The target was Mini-ribonuclease 3 from Bacillota: MMDYRQINPLLLAYVGDAVFDLYVRAKLVKTMQLPVQELHKKATHYVRAAGQDAALQRLQSQLTETEAEIVRRGRNTKSRVPKNTGPAAYRRATGFEALLGWLYLTGQKARLEELLAQLAIGEEDEK

The starting binder was an antibody Fv, numbered here sequentially along each chain: VH: QVQLVQSGAEVKKPGASVKVSCKASGYTRTGKLIHWVRQAPGQGLEWMGYIIPYSGTKKYNEKFRGKATMTSDTSASTAYMELSSLRSDDTAVYYCARPITKHNGFGYWGQGTTVTVSS VL: DIVMTQSPSTLSASVGDRVTITCKASQDVLNQLAWYQQKPGKAPKLLISDATSKASGVPSRFSGSGSGTEFTLTISSLQPDDFATYFCQQYGASTWTFGQGTKLEIK

Computed backbone of the complex, before any changes:
């Protein structure tokens, strides 16, 4: 298995950004019968830094020590923060993306799906 | 409506083991954690761990590692917790619980299973 | 391990009183905290999730506030049905830790 300490966390986040975007889009298409413009609005809610930060907060207590360390390394990476995003939220989102990128690149598909399923994207509360 | 139904009360002697079940009924989405929580008589709540039934992924509170073993049977929509080498201080009510869909708060609780360990 | 400390441990109050219960975490748990009500012989009932979000069916007199390490449950006008034990629980760290509980008794 690839050693996460040997990879720039920003490269992991680069991959993780695409992984999460794909997952969100696929999940919304499968669960909702909406025009593309409306799906795009819903997808943006999840994939923007604030949405990724919320996802990380929900998953944080379920992470293994290795996964949590990958998140910390991604969160602590110095990078330019976009104007419209709070620095802390953006850094936590980068940590989340780094985790997803690492799980993807190391072939941990089952674990990746297990974590993302917890987010209940496109789902409502049970009645 | 999601419901968690637990197995009935148990009376055991020290050194025995007990297996408590928690069956989910109604609509239950895959990937949701089933947590176990204990409450000794007159005491507060203690988180014991969780299992993700469809994968068997689990996490234990270290206090209960070696004491508790969590398993699941997805075909029966049932989670199990086995307590081994029972002692009198294992006497408690044991709950299963599940988070609500959008947040991690435990919105669904089993009715509790009383385990009494006495000689 | 994260320690969750509730205060007070026991609270005596009268119907109509405004009641506050606090919960302090030994580490930052962000907004990942729930409040539960428990009556004798029954399973806990979820009141508040993620620090401030009221669960379905919870009366408007209940509210939660706080983030990080300090959280408050408020009952704005105590009713007879509210005499119970209240627990906070964090799920923002590697474990899921309950506070020791606050018993709310009739004065």
């Amino acid at each position: 298995m690839m050693d996460y300490r040997q990879i720039n966390p920003l490269l992991l986040a680069y991959v993780g950004d695409a992984v999460f975007d794909l997952y969100v889009r696929a999940k919304l298409v499968k669960t909702m019968q909406l025009p593309v413009q409306e799906l795009h609005k819903k997808a943006t809610h999840y994939v923007r830094a604030a949405g990724q930060d919320a996802a990380l907060q929900r998953l944080q207590s379920q992470l293994t020590e290795t996964e949590a360390e990958i998140v910390r390394r991604g969160r602590n990476t110095k990078s330019r923060v976009p104007k419209n995003t709070g620095p802390a939220a953006y850094r936590r989102a980068t940590g989340f993306e780094a985790l997803l990128g690492w799980l993807y690149l190391t072939g941990q598909k089952a674990r990746l799906e297990e974590l993302l399923a917890q987010l209940a994207i496109g789902e409502e509360d049970e009645k | 409506q999601v419901q968690l139904v637990q197995s009935g009360a148990e009376v055991k002697k020290p050194g025995a083991s007990v297996k408590v079940s928690c069956k989910a009924s109604g609509y239950t989405r895959t990937g949701k954690l089933i947590h176990w929580v204990r409450q000794a008589p007159g005491q507060g709540l203690e988180w014991m761990g969780y299992i993700i039934p469809y994968s068997g992924t689990k996490k234990y509170n270290e206090k209960f590692r070696g004491k508790a073993t969590m398993t699941s049977d997805t075909s029966a929509s049932t989670a199990y917790m086995e307590l081994s080498s029972l002692r009198s201080d294992d006497t408690a009510v044991y709950y299963c619980a599940r988070p609500i869909t959008k947040h991690n708060g435990f919105g669904y609780w089993g009715q509790g299973t009383t385990v009494t360990v006495s000689s | 391990d994260i320690v969750m400390t509730q205060s007070p441990s026991t609270l005596s109050a009268s119907v109509g009183d405004r009641v506050t219960i606090t919960c302090k975490a030994s580490q930052d748990v962000l907004n990942q905290l729930a409040w539960y009500q428990q009556k004798p012989g029954k399973a806990p009932k979820l009141l508040i999730s993620d620090a401030t979000s009221k669960a379905s069916g919870v009366p408007s007199r209940f509210s939660g506030s706080g983030s990080g390490t300090e959280f408050t449950l408020t009952i704005s006008s105590l009713q007879p049905d509210d005499f119970a034990t209240y627990f906070c629980q964090q799920y923002g760290a590697s474990t899921w830790t309950f506070g020791q509980g606050t018993k709310l008794e009739i004065k």

The site combined a polar helical stretch of the target (Q57 to Q62), helical residues E114 and Q118, and an acidic tail (E123 to E126). Every structure and effect described here comes from computational prediction rather than measurement. Each variant was compared with the reference, the best design up to that point.

## Light-chain G92→T

Light-chain G92, in CDR-L3, hydrogen-bonded through its backbone to target Q60. Replacing it with threonine gave a far worse predicted binder. No reliable pose emerged, but a branched side chain may not suit the space or backbone shape available to glycine.

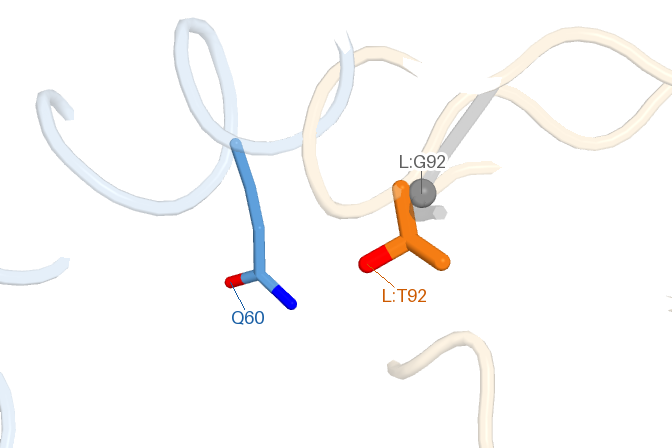
Light-chain G92→T near target Q60, with the old side chain gray, the new one orange and target residues blue. Only one of the repeated predictions is pictured each time, with dashes for its possible hydrogen bonds; some don't hold up in repeat predictions, and the text doesn't count them.

## Heavy-chain N104→W, light-chain Q32→R

Heavy-chain N104 hydrogen-bonded to the backbone and side chain of target R58, while light-chain Q32 rested against target Q57. Predicted binding fell sharply against the reference. The pose was uncertain, though lost hydrogen bonds, added bulk or positive charge near target R58 could each have contributed.

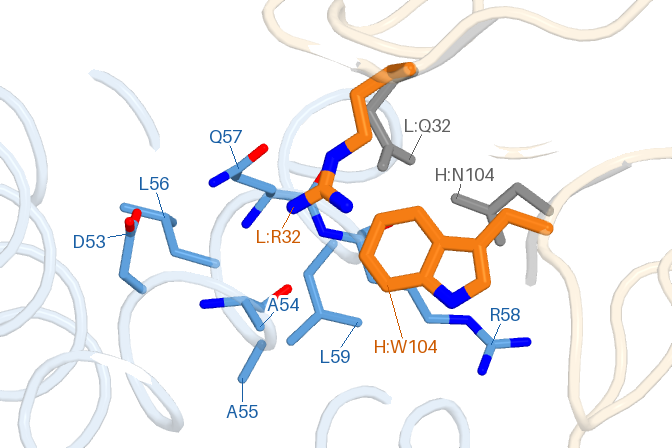
Heavy-chain N104→W and light-chain Q32→R beside target D53 to L59.

## Heavy-chain Y27→K, K32→N and N104→D

Y27 grazed target E126, K32 sat near the like-charged target R58, and N104 hydrogen-bonded to that arginine. The modelled interaction lost much of its strength and had no dependable pose. Easing repulsion and offering arginine an acid looks sensible, but any benefit was apparently outweighed.

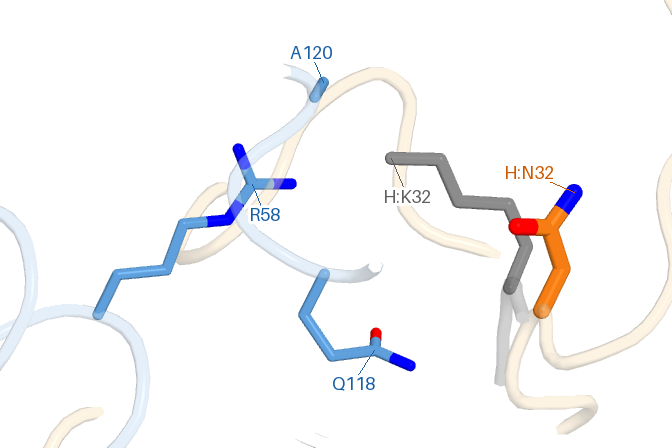
Heavy-chain K32→N with target R58, Q118 and A120.

## Heavy-chain T57→H and I100→W

T57, in CDR-H2, lay against target E114 and hydrogen-bonded to it; the backbone of I100, in CDR-H3, bonded to target R58. The variant was predicted to be a far worse binder. It could not be placed confidently, perhaps because the larger rings crowded these polar contacts.

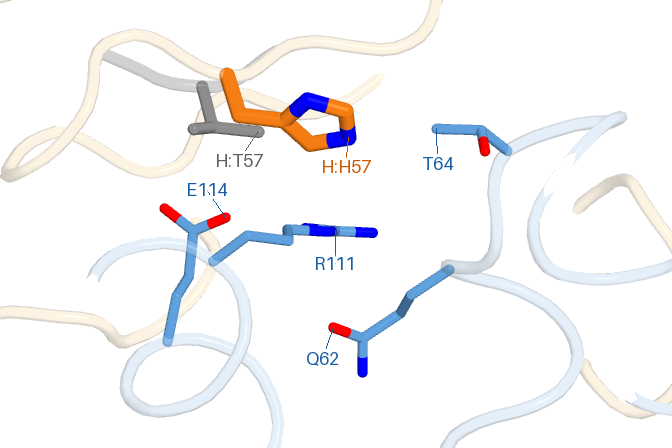
Heavy-chain T57→H with target Q62, T64, R111 and E114.

## Heavy-chain R29→F and H103→G, light-chain Q32→N

Heavy-chain R29 formed salt bridges with target E123 and E126, and the H103 backbone bonded to target R58. Light-chain Q32 touched target Q57. Computed binding dropped far below the reference, leaving the pose unresolved. Removing a positive charge beside the acidic tail was one plausible cost.

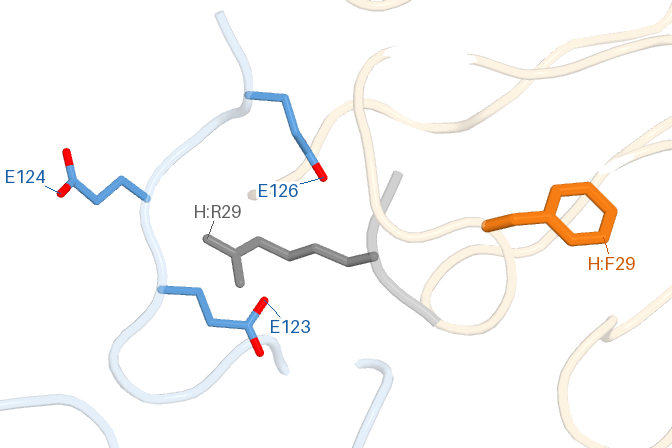
Heavy-chain R29→F with target E123, E124 and E126.

## Light-chain Q32→Y, S94→L and W96→T

Q32 met target Q57, while S94 brushed target S61 and W96 packed against it. The predicted interaction weakened greatly. No trustworthy structure resulted, but threonine may have been too small to replace tryptophan's broad surface.

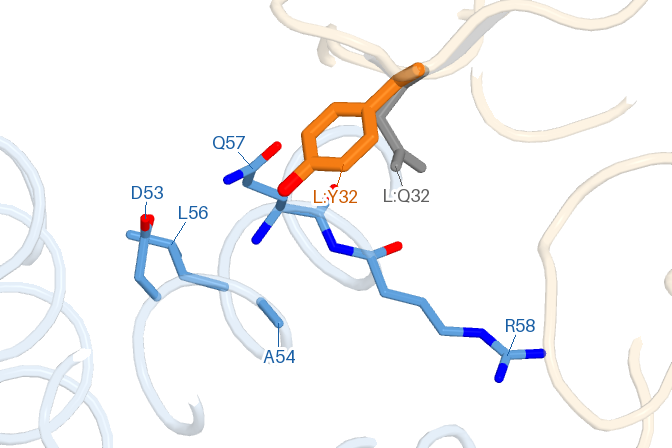
Light-chain Q32→Y near target D53, Q57 and R58.

## Heavy-chain R29→Q and Y50→V, light-chain Q32→I

Heavy-chain R29 paired with the target's acidic tail, Y50 leaned on target Q62, and light-chain Q32 on target Q57. The result was a far worse predicted binder, with no settled pose. Lost charge pairing and altered packing were both possible causes.

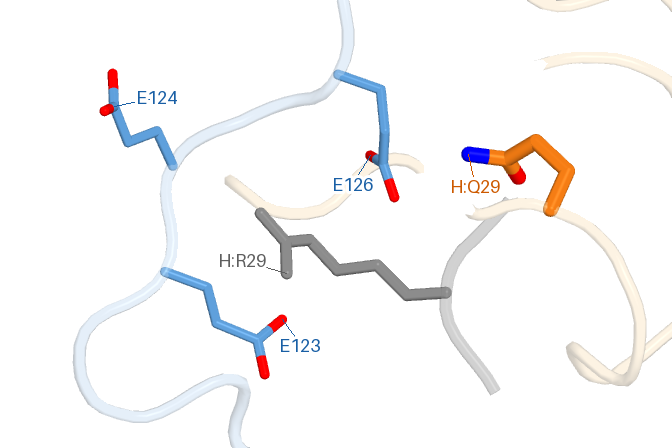
Heavy-chain R29→Q with target E123, E124 and E126.

## Heavy-chain Y50→A, Y54→H and Y108→H

Y50 packed against target Q62, Y54 skimmed target E113 and E114, and Y108 hydrogen-bonded to the backbone of target E126. Predicted binding went down against the reference. The geometry was uncertain, but the shorter side chains may have fallen short of their partners.

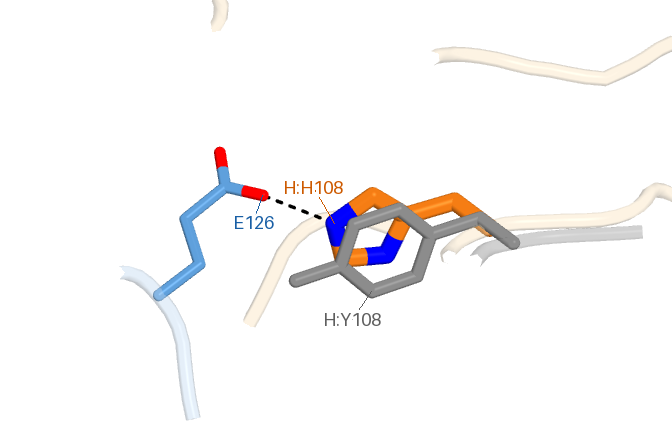
Heavy-chain Y108→H beside target E126.

## Heavy-chain I52→N

I52, in CDR-H2, pressed its nonpolar side chain against target E114. With asparagine there, the modelled interaction gained greatly in strength, and this variant became the reference.

N52 hydrogen-bonded to target E114, although light-chain Y91 lost its backbone bond to target S61. As the only replacement, it earned the credit, probably because a carboxylate is costly to shield from water without a hydrogen-bond donor in return.

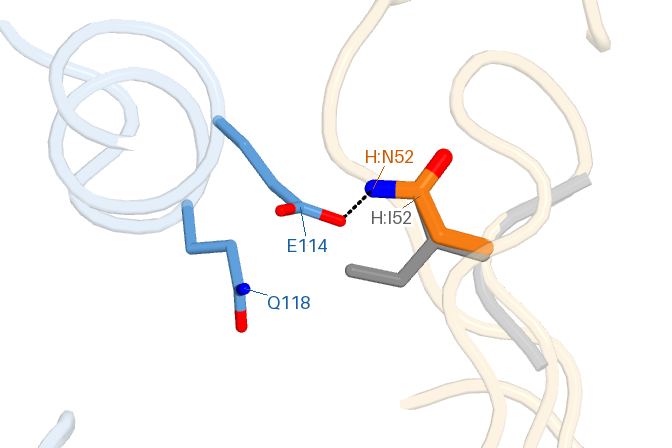
Heavy-chain I52→N with target E114 and Q118.

## Light-chain L30→N and S94→N

L30, in CDR-L1, rested on target Q57, and S94, in CDR-L3, scarcely reached target S61. Together the replacements made a better predicted binder and were carried forward.

N30 kept the packing and added a hydrogen bond to target Q57, while the N94 backbone bonded to target S61, whose bond to light-chain W96 disappeared. Heavy-chain K102 gained a salt bridge to target E124, and heavy-chain K32 a bond to the target Q118 backbone. Better polar pairing may explain the gain, though neither replacement was tested alone.

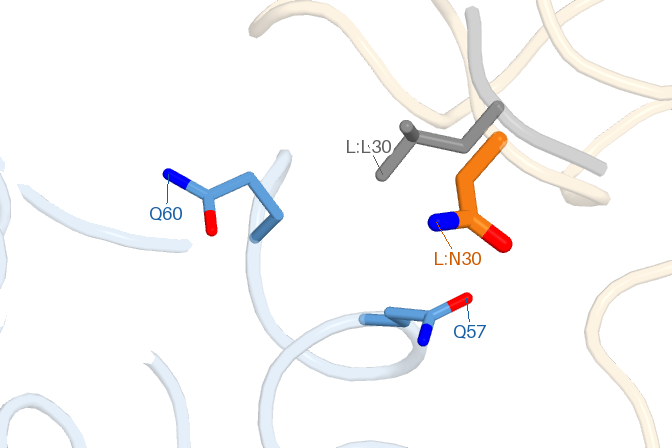
Light-chain L30→N with target Q57 and Q60.

## Light-chain Q32→N and N94→S

Q32 packed against target Q57, and N94 held its backbone bond to target S61. Predicted binding fell steeply against the reference.

Both shorter residues only grazed their partners. Heavy-chain K102 also lost contacts with target E124 and D125, while hydrogen bonds appeared from heavy-chain T101 to target D125 and light-chain W96 to target S61. Glutamine's reach may matter, but its contribution was not isolated.

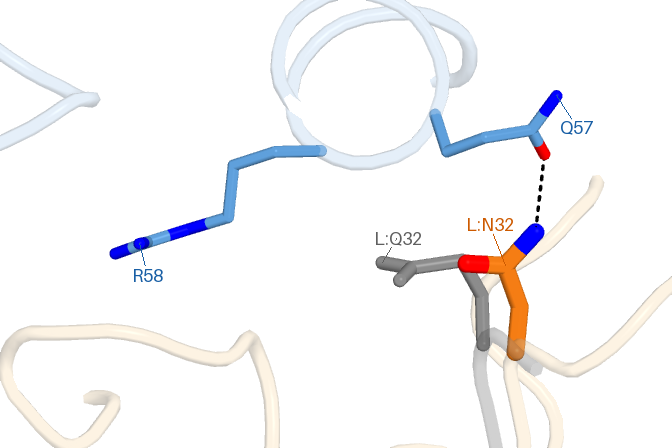
Light-chain Q32→N with target Q57 and R58.

## Heavy-chain R98→L and Y108→W

In the reference, R98 lightly touched target E126 and Y108 hydrogen-bonded to it. The computed interaction lost a great deal of strength.

L98 made no consistent contact, W108 merely packed against the glutamate, and heavy-chain K32 and T101 lost contacts too. The acidic tail probably missed the positive charge, the hydroxyl or both.

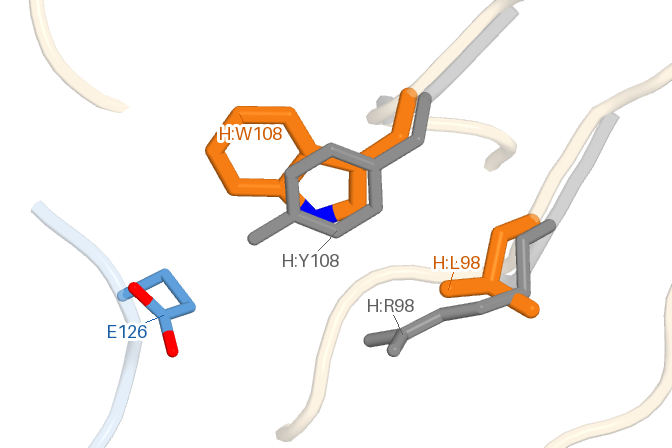
Heavy-chain R98→L and Y108→W around target E126.

## Heavy-chain L33→M and T101→E, light-chain N31→D

Heavy-chain L33 packed against target Q62 and Q118, while T101 lay along the tail, hydrogen-bonding to target R58, D125 and E126. Light-chain N31 brushed target Q57. The prediction was a far worse binder, without a reliable pose. Glutamate facing the acidic tail suggests repulsion, though the other replacements may have contributed.

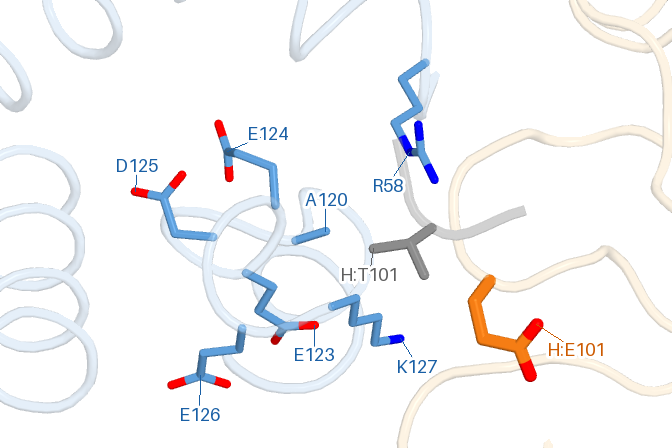
Heavy-chain T101→E with target R58, A120 and E123 to K127.

## Heavy-chain I100→S

I100 made only glancing contact with target R58 and D125 in the reference. With serine, predicted binding dropped sharply and the pose became uncertain. Those contacts do not explain the loss; isoleucine may help shape CDR-H3.

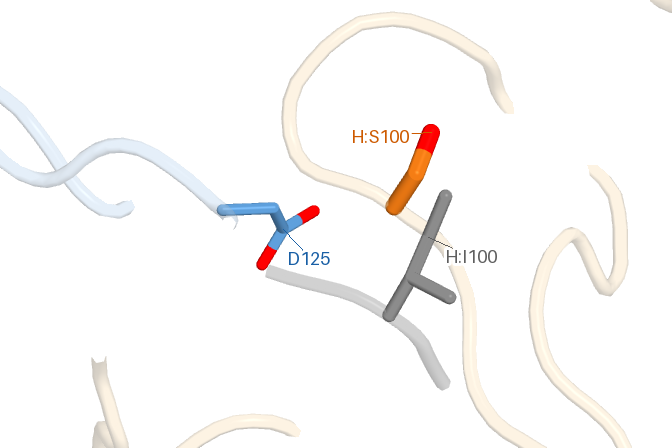
Heavy-chain I100→S near target D125.

## Heavy-chain Y27→W, S55→A and P99→H

Y27 grazed target E126, S55 hydrogen-bonded to target E114, and P99 had no lasting target contact. The predicted interaction gained strength over the reference, and all three replacements were kept.

H99 hydrogen-bonded to target R58, A55 packed against target E114, and W27 made no consistent contact. Heavy-chain K32 traded its proximity to target R58 and its bond to target Q118 for a salt bridge with target E123. Better pairing around the arginine may have outweighed the lost contacts, but no single replacement can be credited.

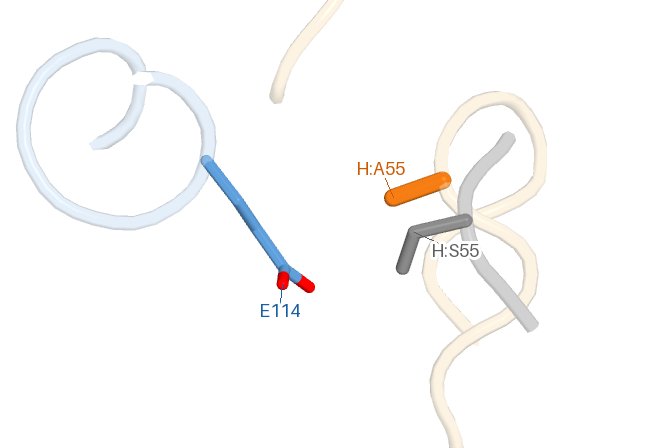
Heavy-chain S55→A beside target E114.

## What the predictions favor

The best design carried heavy-chain Y27→W, I52→N, S55→A and P99→H with light-chain L30→N and S94→N, and was predicted to bind far better than the start: VH: QVQLVQSGAEVKKPGASVKVSCKASGWTRTGKLIHWVRQAPGQGLEWMGYINPYAGTKKYNEKFRGKATMTSDTSASTAYMELSSLRSDDTAVYYCARHITKHNGFGYWGQGTTVTVSS VL: DIVMTQSPSTLSASVGDRVTITCKASQDVNNQLAWYQQKPGKAPKLLISDATSKASGVPSRFSGSGSGTEFTLTISSLQPDDFATYFCQQYGANTWTFGQGTKLEIK

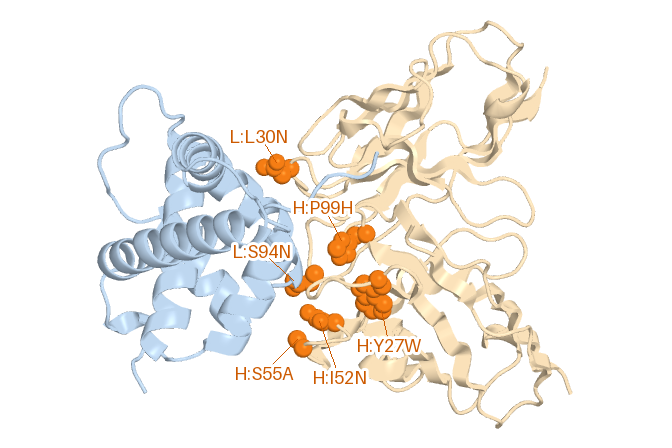
The final complex, with the target pale blue, the binder pale orange and side chains that differ from the start as orange spheres.

The predictions favor well-fitted polar partners, most clearly asparagine at heavy-chain 52, which joined T57 in bonding to target E114. Target R58 was held by heavy-chain H99, N104 and the CDR-H3 backbone. The acidic tail paired with positive charges at heavy-chain K32, R98 and K102 and hydroxyl-bearing T101 and Y108. Light-chain amides N30 and Q32 met target Q57, while aromatic light-chain W96 and heavy-chain Y50 covered target S61 and Q62.

They also favor keeping light-chain G92 and heavy-chain I100, where single replacements were costly. With less certainty, since those replacements came in groups, they argue against acid facing the tail, removing positive charge near it, bulky rings at heavy-chain 57, 100 or 104, and replacing light-chain Q32.